# Designing a minibinder against the CapF C-terminal domain-containing protein

The target is the capsular polysaccharide assembling protein CapF C-terminal domain-containing protein from Gammaproteobacteria.

Target sequence: MITIREFNDIGYDDRGETKSFAIKDYGQFVYLTRKKGSWCGNSYHRGINEGTRLKTFILLQGEVVVHCRHVDSSSIESIRVVAPSIIEIKPFVVHNMHMESDVMILENNSISDIQEDVIREKV

Starting binder sequence: QRAPTDAELDEEMFVVLMAINYALEGDDIEPQRPTLTARVRRLARALKAAGNPKLFKSFARTVLQMAKNVSDPKQRRVLLKLYRTILAQ

Co-folded model of the target and the binder:
Amino acid sequence: MITIREFNDIGYDDRGETKSFAIKDYGQFVYLTRKKGSWCGNSYHRGINEGTRLKTFILLQGEVVVHCRHVDSSSIESIRVVAPSIIEIKPFVVHNMHMESDVMILENNSISDIQEDVIREKV
Amino acid sequence: QRAPTDAELDEEMFVVLMAINYALEGDDIEPQRPTLTARVRRLARALKAAGNPKLFKSFARTVLQMAKNVSDPKQRRVLLKLYRTILAQ
Repeated sequence: MITIREFNDIGYDDRGETKSFAIKDYGQFVYLTRKKGSWCGNSYHRGINEGTRLKTFILLQGEVVVHCRHVDSSSIESIRVVAPSIIEIKPFVVHNMHMESDVMILENNSISDIQEDVIREKV
Repeated sequence: QRAPTDAELDEEMFVVLMAINYALEGDDIEPQRPTLTARVRRLARALKAAGNPKLFKSFARTVLQMAKNVSDPKQRRVLLKLYRTILAQ
């Protein structure tokens, strides 16, 4: 249902660490901050748009629990994710996130996606 | 103040639609309704004033489709009210 990928290490010095990740979509990005205890999501995608074929969140800081199920199932899976991480969610996976800390997240999004391929449904 | 360009209006449409999108993820959209309504009205007026019927229709259609894509009746009622606010401009 979902894949969690780590950032690649580049280096470390007195100022801190440097890591990389790659995204293929050059479109618009949304920067999210959410307080500890918040919920977000409760949606799925059919994968009909380039941006929804593999829904991707980049967790920049903090910790979340991702809850997910297939649209035709009542079996819920839960995965704890710690920053920095990439969260990839397959089509037809209903998902939400509980913020276990204050978090910072990047998400690419588009008008076409929210018009055509964001279906709201509780996990 | 100069009239906004088509690119500036397109950018504002993205911003307003994303504000609605992320408000839907919260527990209750109702506290945000006055702010969302004001933003929707202002953009719809700007699109009408600019004479851009394609963007105006796209804006209205997107909000209507968002209303069709939610299962919560409260969220649907708010989105339909936003849609009617756009059309009333």

All structures and binding outcomes here are computed predictions, not laboratory measurements.

## Around target R120

Round 1. What does Q to E at position 75 do to the binder's affinity for the target?

Prediction: It raises it, and this becomes the working design. Q75, in binder helix 4, has no steady target contact, whereas E75 just reaches target R120. Binder N21 loses its hydrogen bonds to that arginine, but attraction between opposite charges may outweigh the loss.

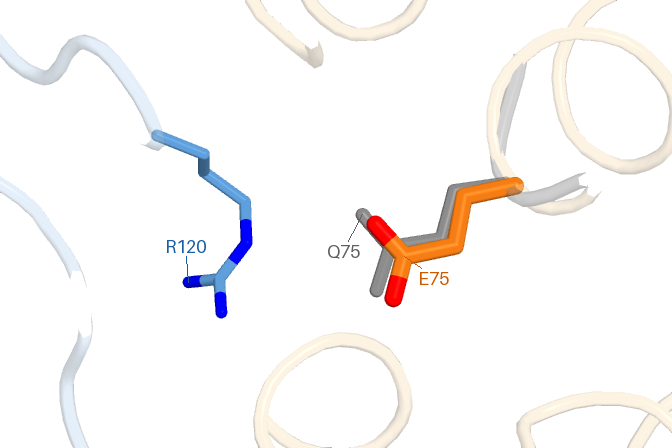
Q to E at position 75 beside target R120, with the old side chain gray, the new one orange and the target blue. Throughout, dashed lines are the polar contacts of just the one model drawn; the text goes by what most predictions agree on, which may be fewer bonds.

Round 2. If we introduce Q to Y at position 65 and V to K at position 70, should we expect the binder to improve?

Prediction: No, expect a large decline, so neither is kept. In helix 3, Y65 extends its packing from target Q115 to I114 and E116. In the following loop, K70 puts a positive charge against target R120, where valine was neutral. Repulsion is a plausible cause, though tyrosine's bulk may contribute.

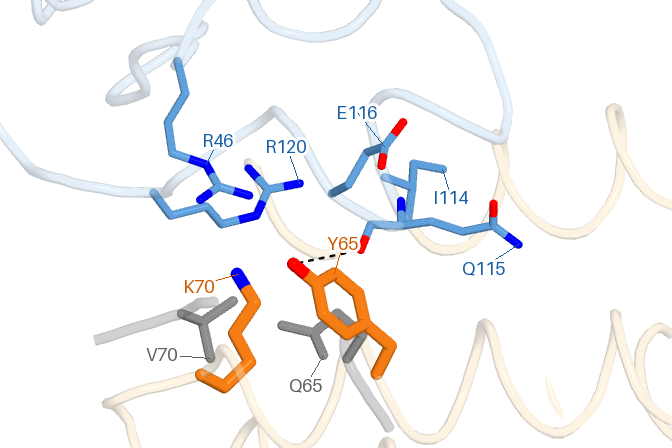
Q to Y at position 65 and V to K at position 70, with target I114, Q115, E116 and R120.

## Helix 1 and the target surface beneath it

Round 3. If the binder carries F to Y at position 14, L to Q at position 24 and E to Q at position 25, does binding get stronger?

Prediction: No, it weakens sharply, and the working design stands. Y14 keeps phenylalanine's contacts with target Q28 and I111 and adds a hydrogen bond to the N109 backbone. Q24 still holds target R120, while Q25 trades a like-charge approach to target E107 for packing against C40 and G41. Binder M13 leaves target I111, but the contacts do little to explain so large a drop.

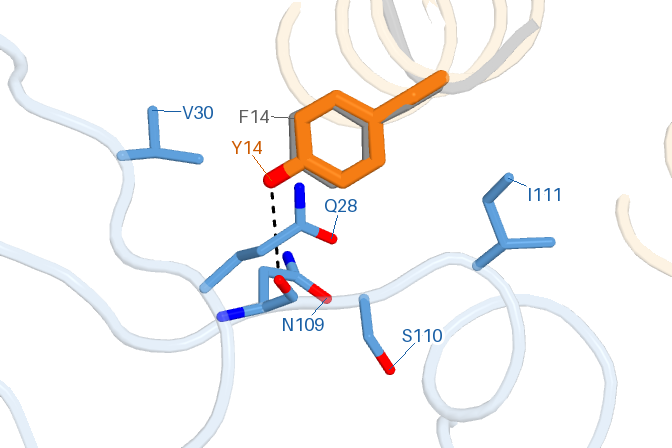
F to Y at position 14, with target Q28, N109 and I111.

Round 4. True or false: N to K at position 21 costs the binder some of its binding.

Prediction: False; binding is retained, though the mutation is not adopted. N21 rests against target I114, whereas K21 forms a salt bridge with target E107 and a hydrogen bond to N109. It also approaches the positive target K55, which may cancel the benefit.

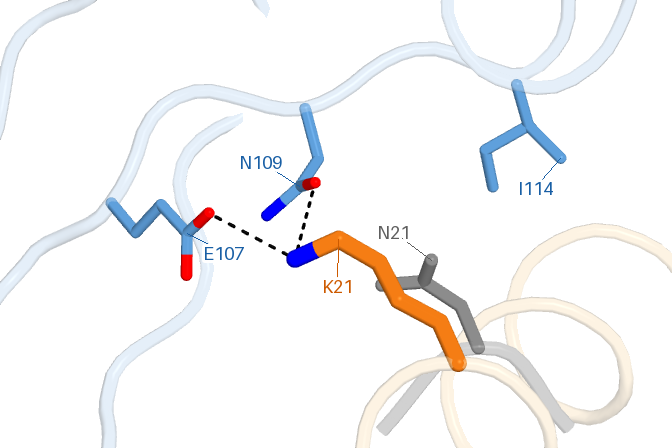
N to K at position 21, with target E107, N109 and I114.

Round 5. What do F to Y at position 14, L to F at position 17 and E to D at position 75 do to affinity?

Prediction: They lower it greatly, and all are dropped. Y14 keeps the same partners, and F17 reaches target I114 as well as I111. The shorter D75 no longer reaches target R120, and binder N69 loses hydrogen bonds to the target backbone. Crowding around target I111 or weaker charge pairing could be responsible.

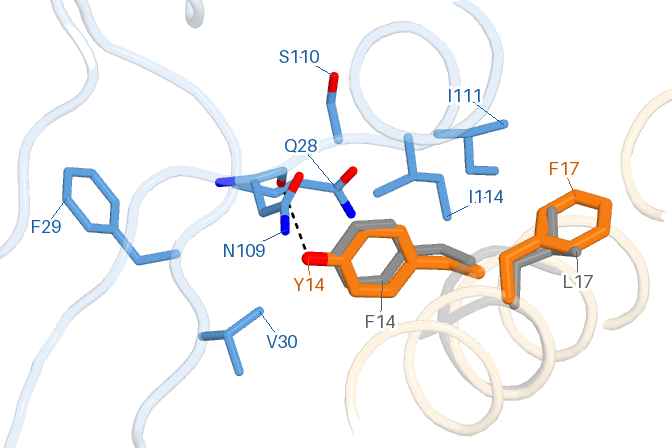
F to Y at position 14 and L to F at position 17, with target Q28, I111 and I114.

Round 6. If we introduce F to L at position 14, should we expect an improvement?

Prediction: No, expect a decline, so F14 stays. Leucine keeps target I111 but loses Q28, and binder M13 and M18 lose contact with target I111 and I114, respectively. Hydrophobicity alone seems insufficient here; the ring's size and shape probably matter.

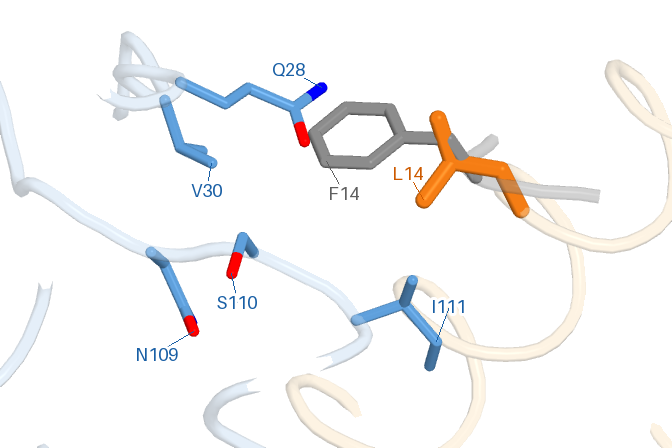
F to L at position 14, with target Q28, V30 and I111.

Round 7. If the binder carries E to Q at position 11 and G to D at position 26, does binding get stronger?

Prediction: Yes, it strengthens, and both join the working design. Neither helix 1 position has a steady target contact before or after, so the effect may be indirect. Binder E25 exchanges its unfavorable closeness to target E107 for contacts with C40 and G41, and binder S71 gains a backbone hydrogen bond with target R120.

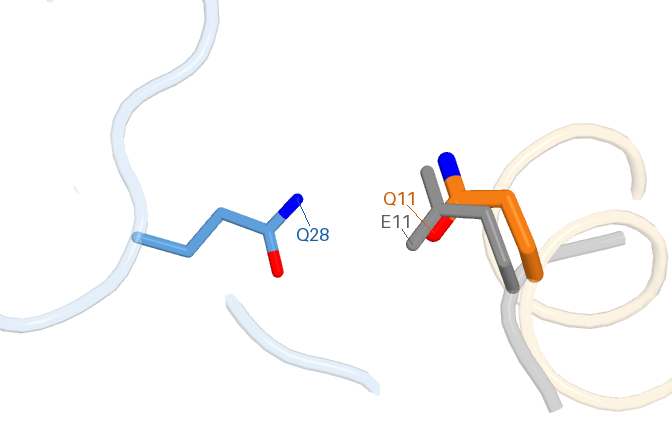
E to Q at position 11, with target Q28.

## The target stretch from I111 to E121

Round 8. True or false: Q to M at position 65 with V to T at position 70 costs the binder some binding.

Prediction: False; it gains binding, and both are carried forward. M65 lies against target Q115 as glutamine did, T70 touches target R120 more lightly than valine, and binder T62 gains contact with target I114. Unlike the pair in round 2, this one adds neither a bulky ring nor a positive charge, which may explain the contrast.

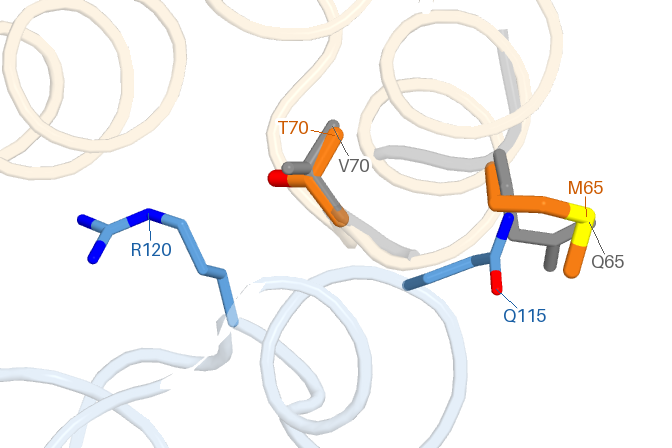
Q to M at position 65 and V to T at position 70, with target Q115 and R120.

Round 9. What do M to L at position 13, L to Q at position 24 and R to K at position 61 do to affinity?

Prediction: Nothing meaningful; affinity holds steady and the working design is unchanged. L13 and Q24 preserve contact with target I111 and R120, respectively, while K61 in helix 3 settles against target Q115, which arginine only grazed. Binder D26 gains a salt bridge with target R34, perhaps offset by binder E25 nearing target E107 again.

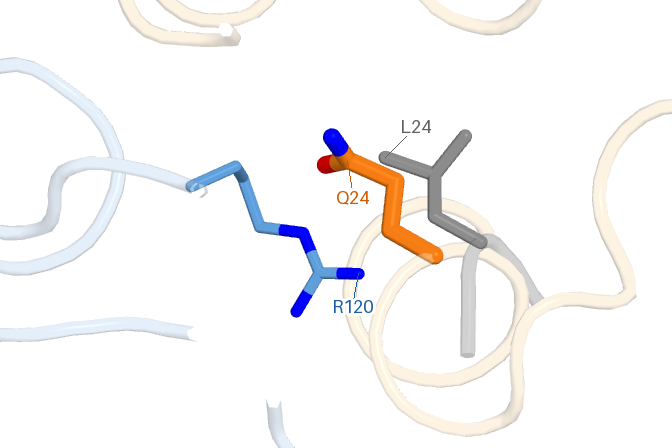
L to Q at position 24, with target R120.

Round 10. If we introduce S to K at position 71, should we expect the binder to improve?

Prediction: No, expect no meaningful change, so S71 remains. This loop position keeps its backbone pairing with target R120 but swaps serine's additional hydrogen bond for packing and a salt bridge with target E121. The exchange appears roughly even.

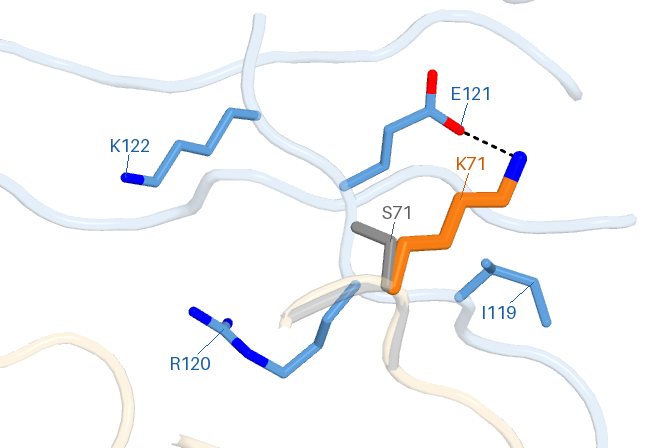
S to K at position 71, with target R120 and E121.

Round 11. If the binder carries F to Q at position 14 and T to S at position 62, does binding get stronger?

Prediction: No, it weakens instead, and neither is kept. Q14 retains target I111 but loses Q28. In helix 3, S62 still hydrogen-bonds to target Q115 but lacks threonine's packing against I114 and Q115. Both mutations remove nonpolar surface, so either could account for the decline.

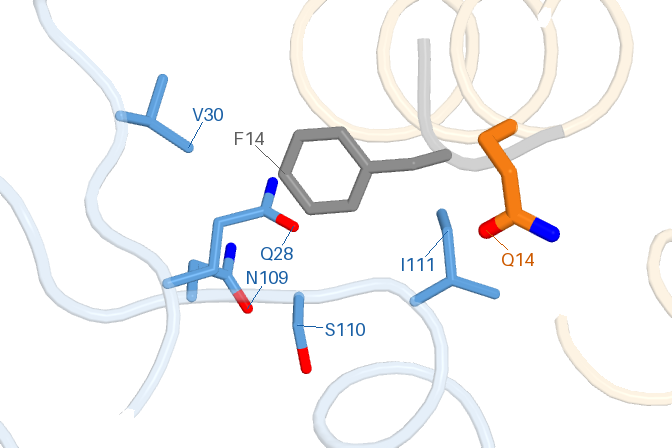
F to Q at position 14, with target Q28, V30 and I111.

Round 12. True or false: M to L at position 13, D to T at position 28 and S to T at position 58 cost the binder some binding.

Prediction: False; binding improves, and all three enter the working design. L13 covers target I111 as methionine did, T58 in helix 3 newly brushes target I111 and Q115, and position 28 in helix 2 still has no steady contact. Elsewhere, binder D26 pairs with target R34 and binder T70 settles against target R120. No single mutation can take the credit.

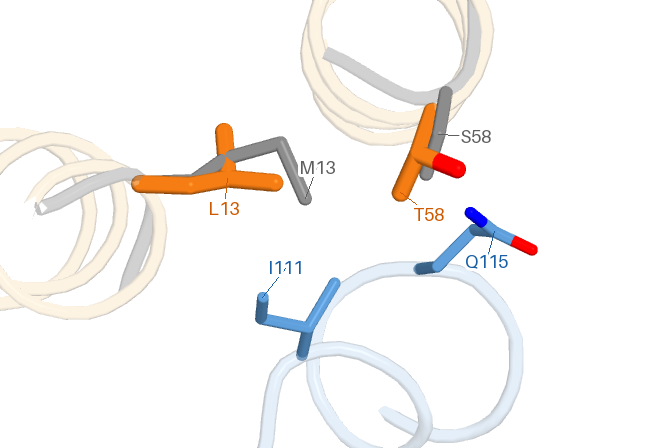
M to L at position 13 and S to T at position 58, with target I111 and Q115.

## The target strands at Q28, E107 and I119

Round 13. What does F to H at position 14 do to the binder's affinity?

Prediction: It lowers it, so F14 is retained. Histidine touches target I111 but not Q28, and binder Q11 and L13 lose their target contacts too. A smaller, more polar ring apparently fits this patch less well than phenylalanine.

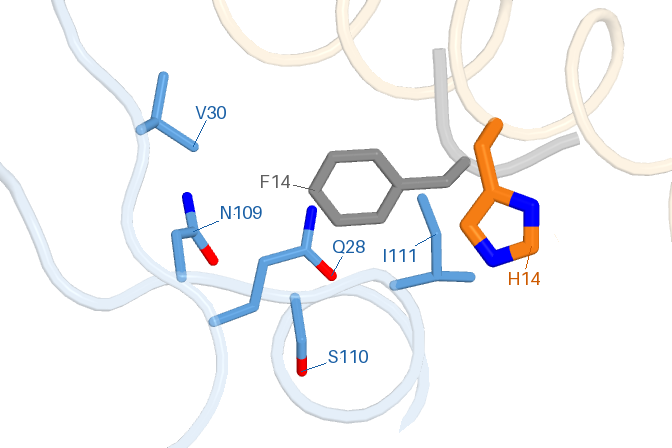
F to H at position 14, with target Q28, V30 and I111.

Round 14. If we introduce F to Y at position 14 and Y to R at position 22, should we expect an improvement?

Prediction: No, expect a decline; both are set aside. Y14 keeps its packing and adds a hydrogen bond to the target N109 backbone. Further along helix 1, Y22 covers target V30 and L32 and hydrogen-bonds to E107 and N109. R22 replaces all this with a salt bridge to target E107, close to the positive R34. That looks a poor trade, though its effect is not isolated.

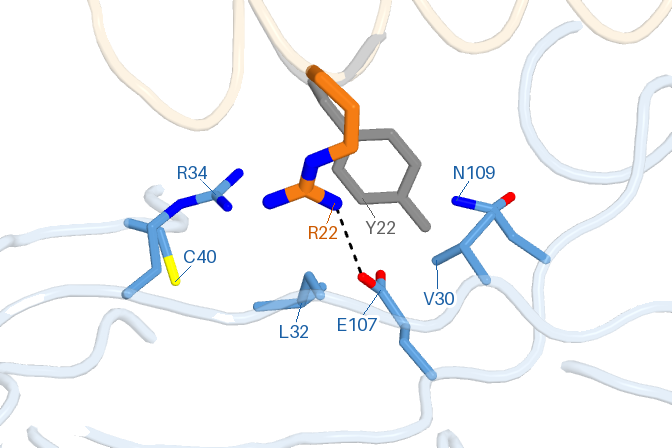
Y to R at position 22, with target V30, L32, R34, E107 and N109.

Round 15. If the binder carries Q to N at position 11, L to Y at position 24 and N to Y at position 69, does binding get stronger?

Prediction: No, it becomes much weaker, and none is kept. The shorter N11 loses the hydrogen bond to target Q28, and Y24 keeps its backbone bond to target R120 without leucine's packing. In helix 3, Y69 gains target R46 and E116 but gives up the bond to the Q115 backbone. Binder M66 also leaves target I114, suggesting that the larger rings disturb the fit.

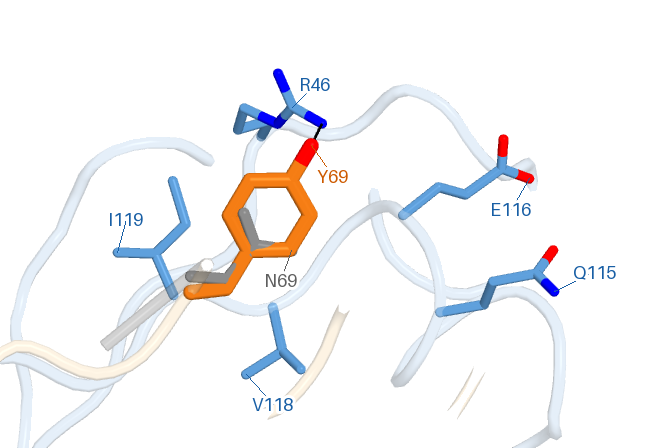
N to Y at position 69, with target R46, Q115, E116 and I119.

Round 16. True or false: Q to K at position 11, L to F at position 13 and F to Y at position 14 cost the binder some binding.

Prediction: True, some binding is lost, and the working design stands. K11 forfeits the hydrogen bond to target Q28, while F13 and Y14 keep their predecessors' partners. Helix 3 loses contacts with target I114 and Q115, perhaps because added bulk beside target I111 shifts the binder.

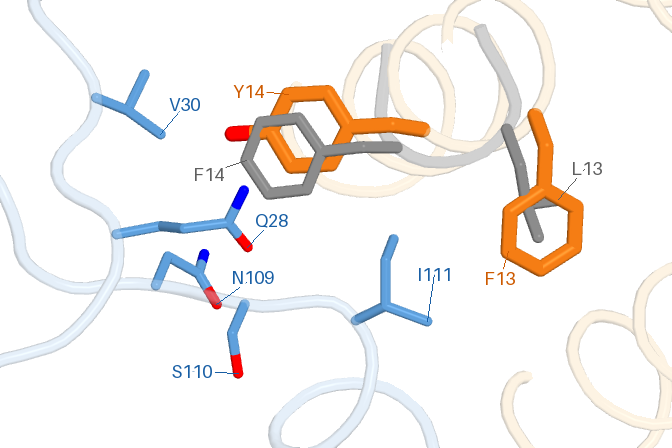
F to Y at position 14 and L to F at position 13, with target Q28 and I111.

## The whole interface

The best design is the one from round 12, predicted to bind far better than the starting binder, with a confidently modelled interface. It combines the mutations of rounds 1, 7, 8 and 12.

Final binder sequence: QRAPTDAELDQELFVVLMAINYALEDDTIEPQRPTLTARVRRLARALKAAGNPKLFKTFARTVLMMAKNTSDPKERRVLLKLYRTILAQ

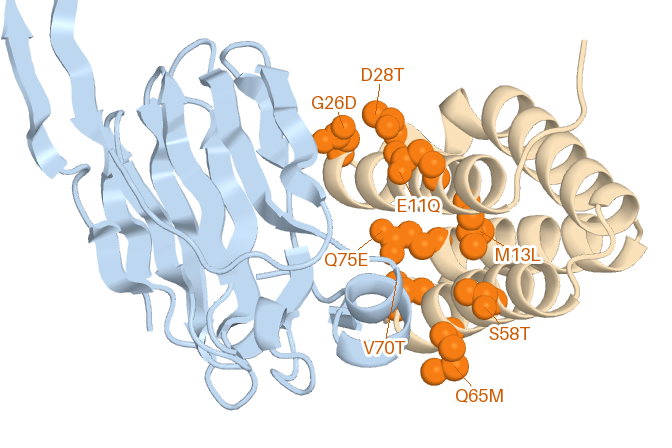
The final complex, with the target pale blue, the binder pale orange and side chains that differ from the start as orange spheres.

The predictions favor a largely nonpolar center, with binder L13, F14 and L17 against target I111, and binder M18, T62 and M66 against target I114. Phenylalanine at position 14 has the clearest support: leucine and histidine each fare worse alone, and every design with tyrosine or glutamine there also declines, though always alongside other mutations.

Around that center, the favored side chains combine packing with hydrogen bonds: binder Y22 at target V30, L32, E107 and N109, and binder T62 and N69 along the stretch from target I114 to R120. At the edges, the predictions favor acidic residues facing the target's arginines, namely binder E75 at R120 and, less certainly, binder D26 at R34.

Combined mutations argue tentatively against positive charge at binder positions 22 and 70, and against large rings at 13, 17, 24, 65 and 69. A new salt bridge is not enough by itself, since lysine at position 21 or 71 forms one without improving predicted binding.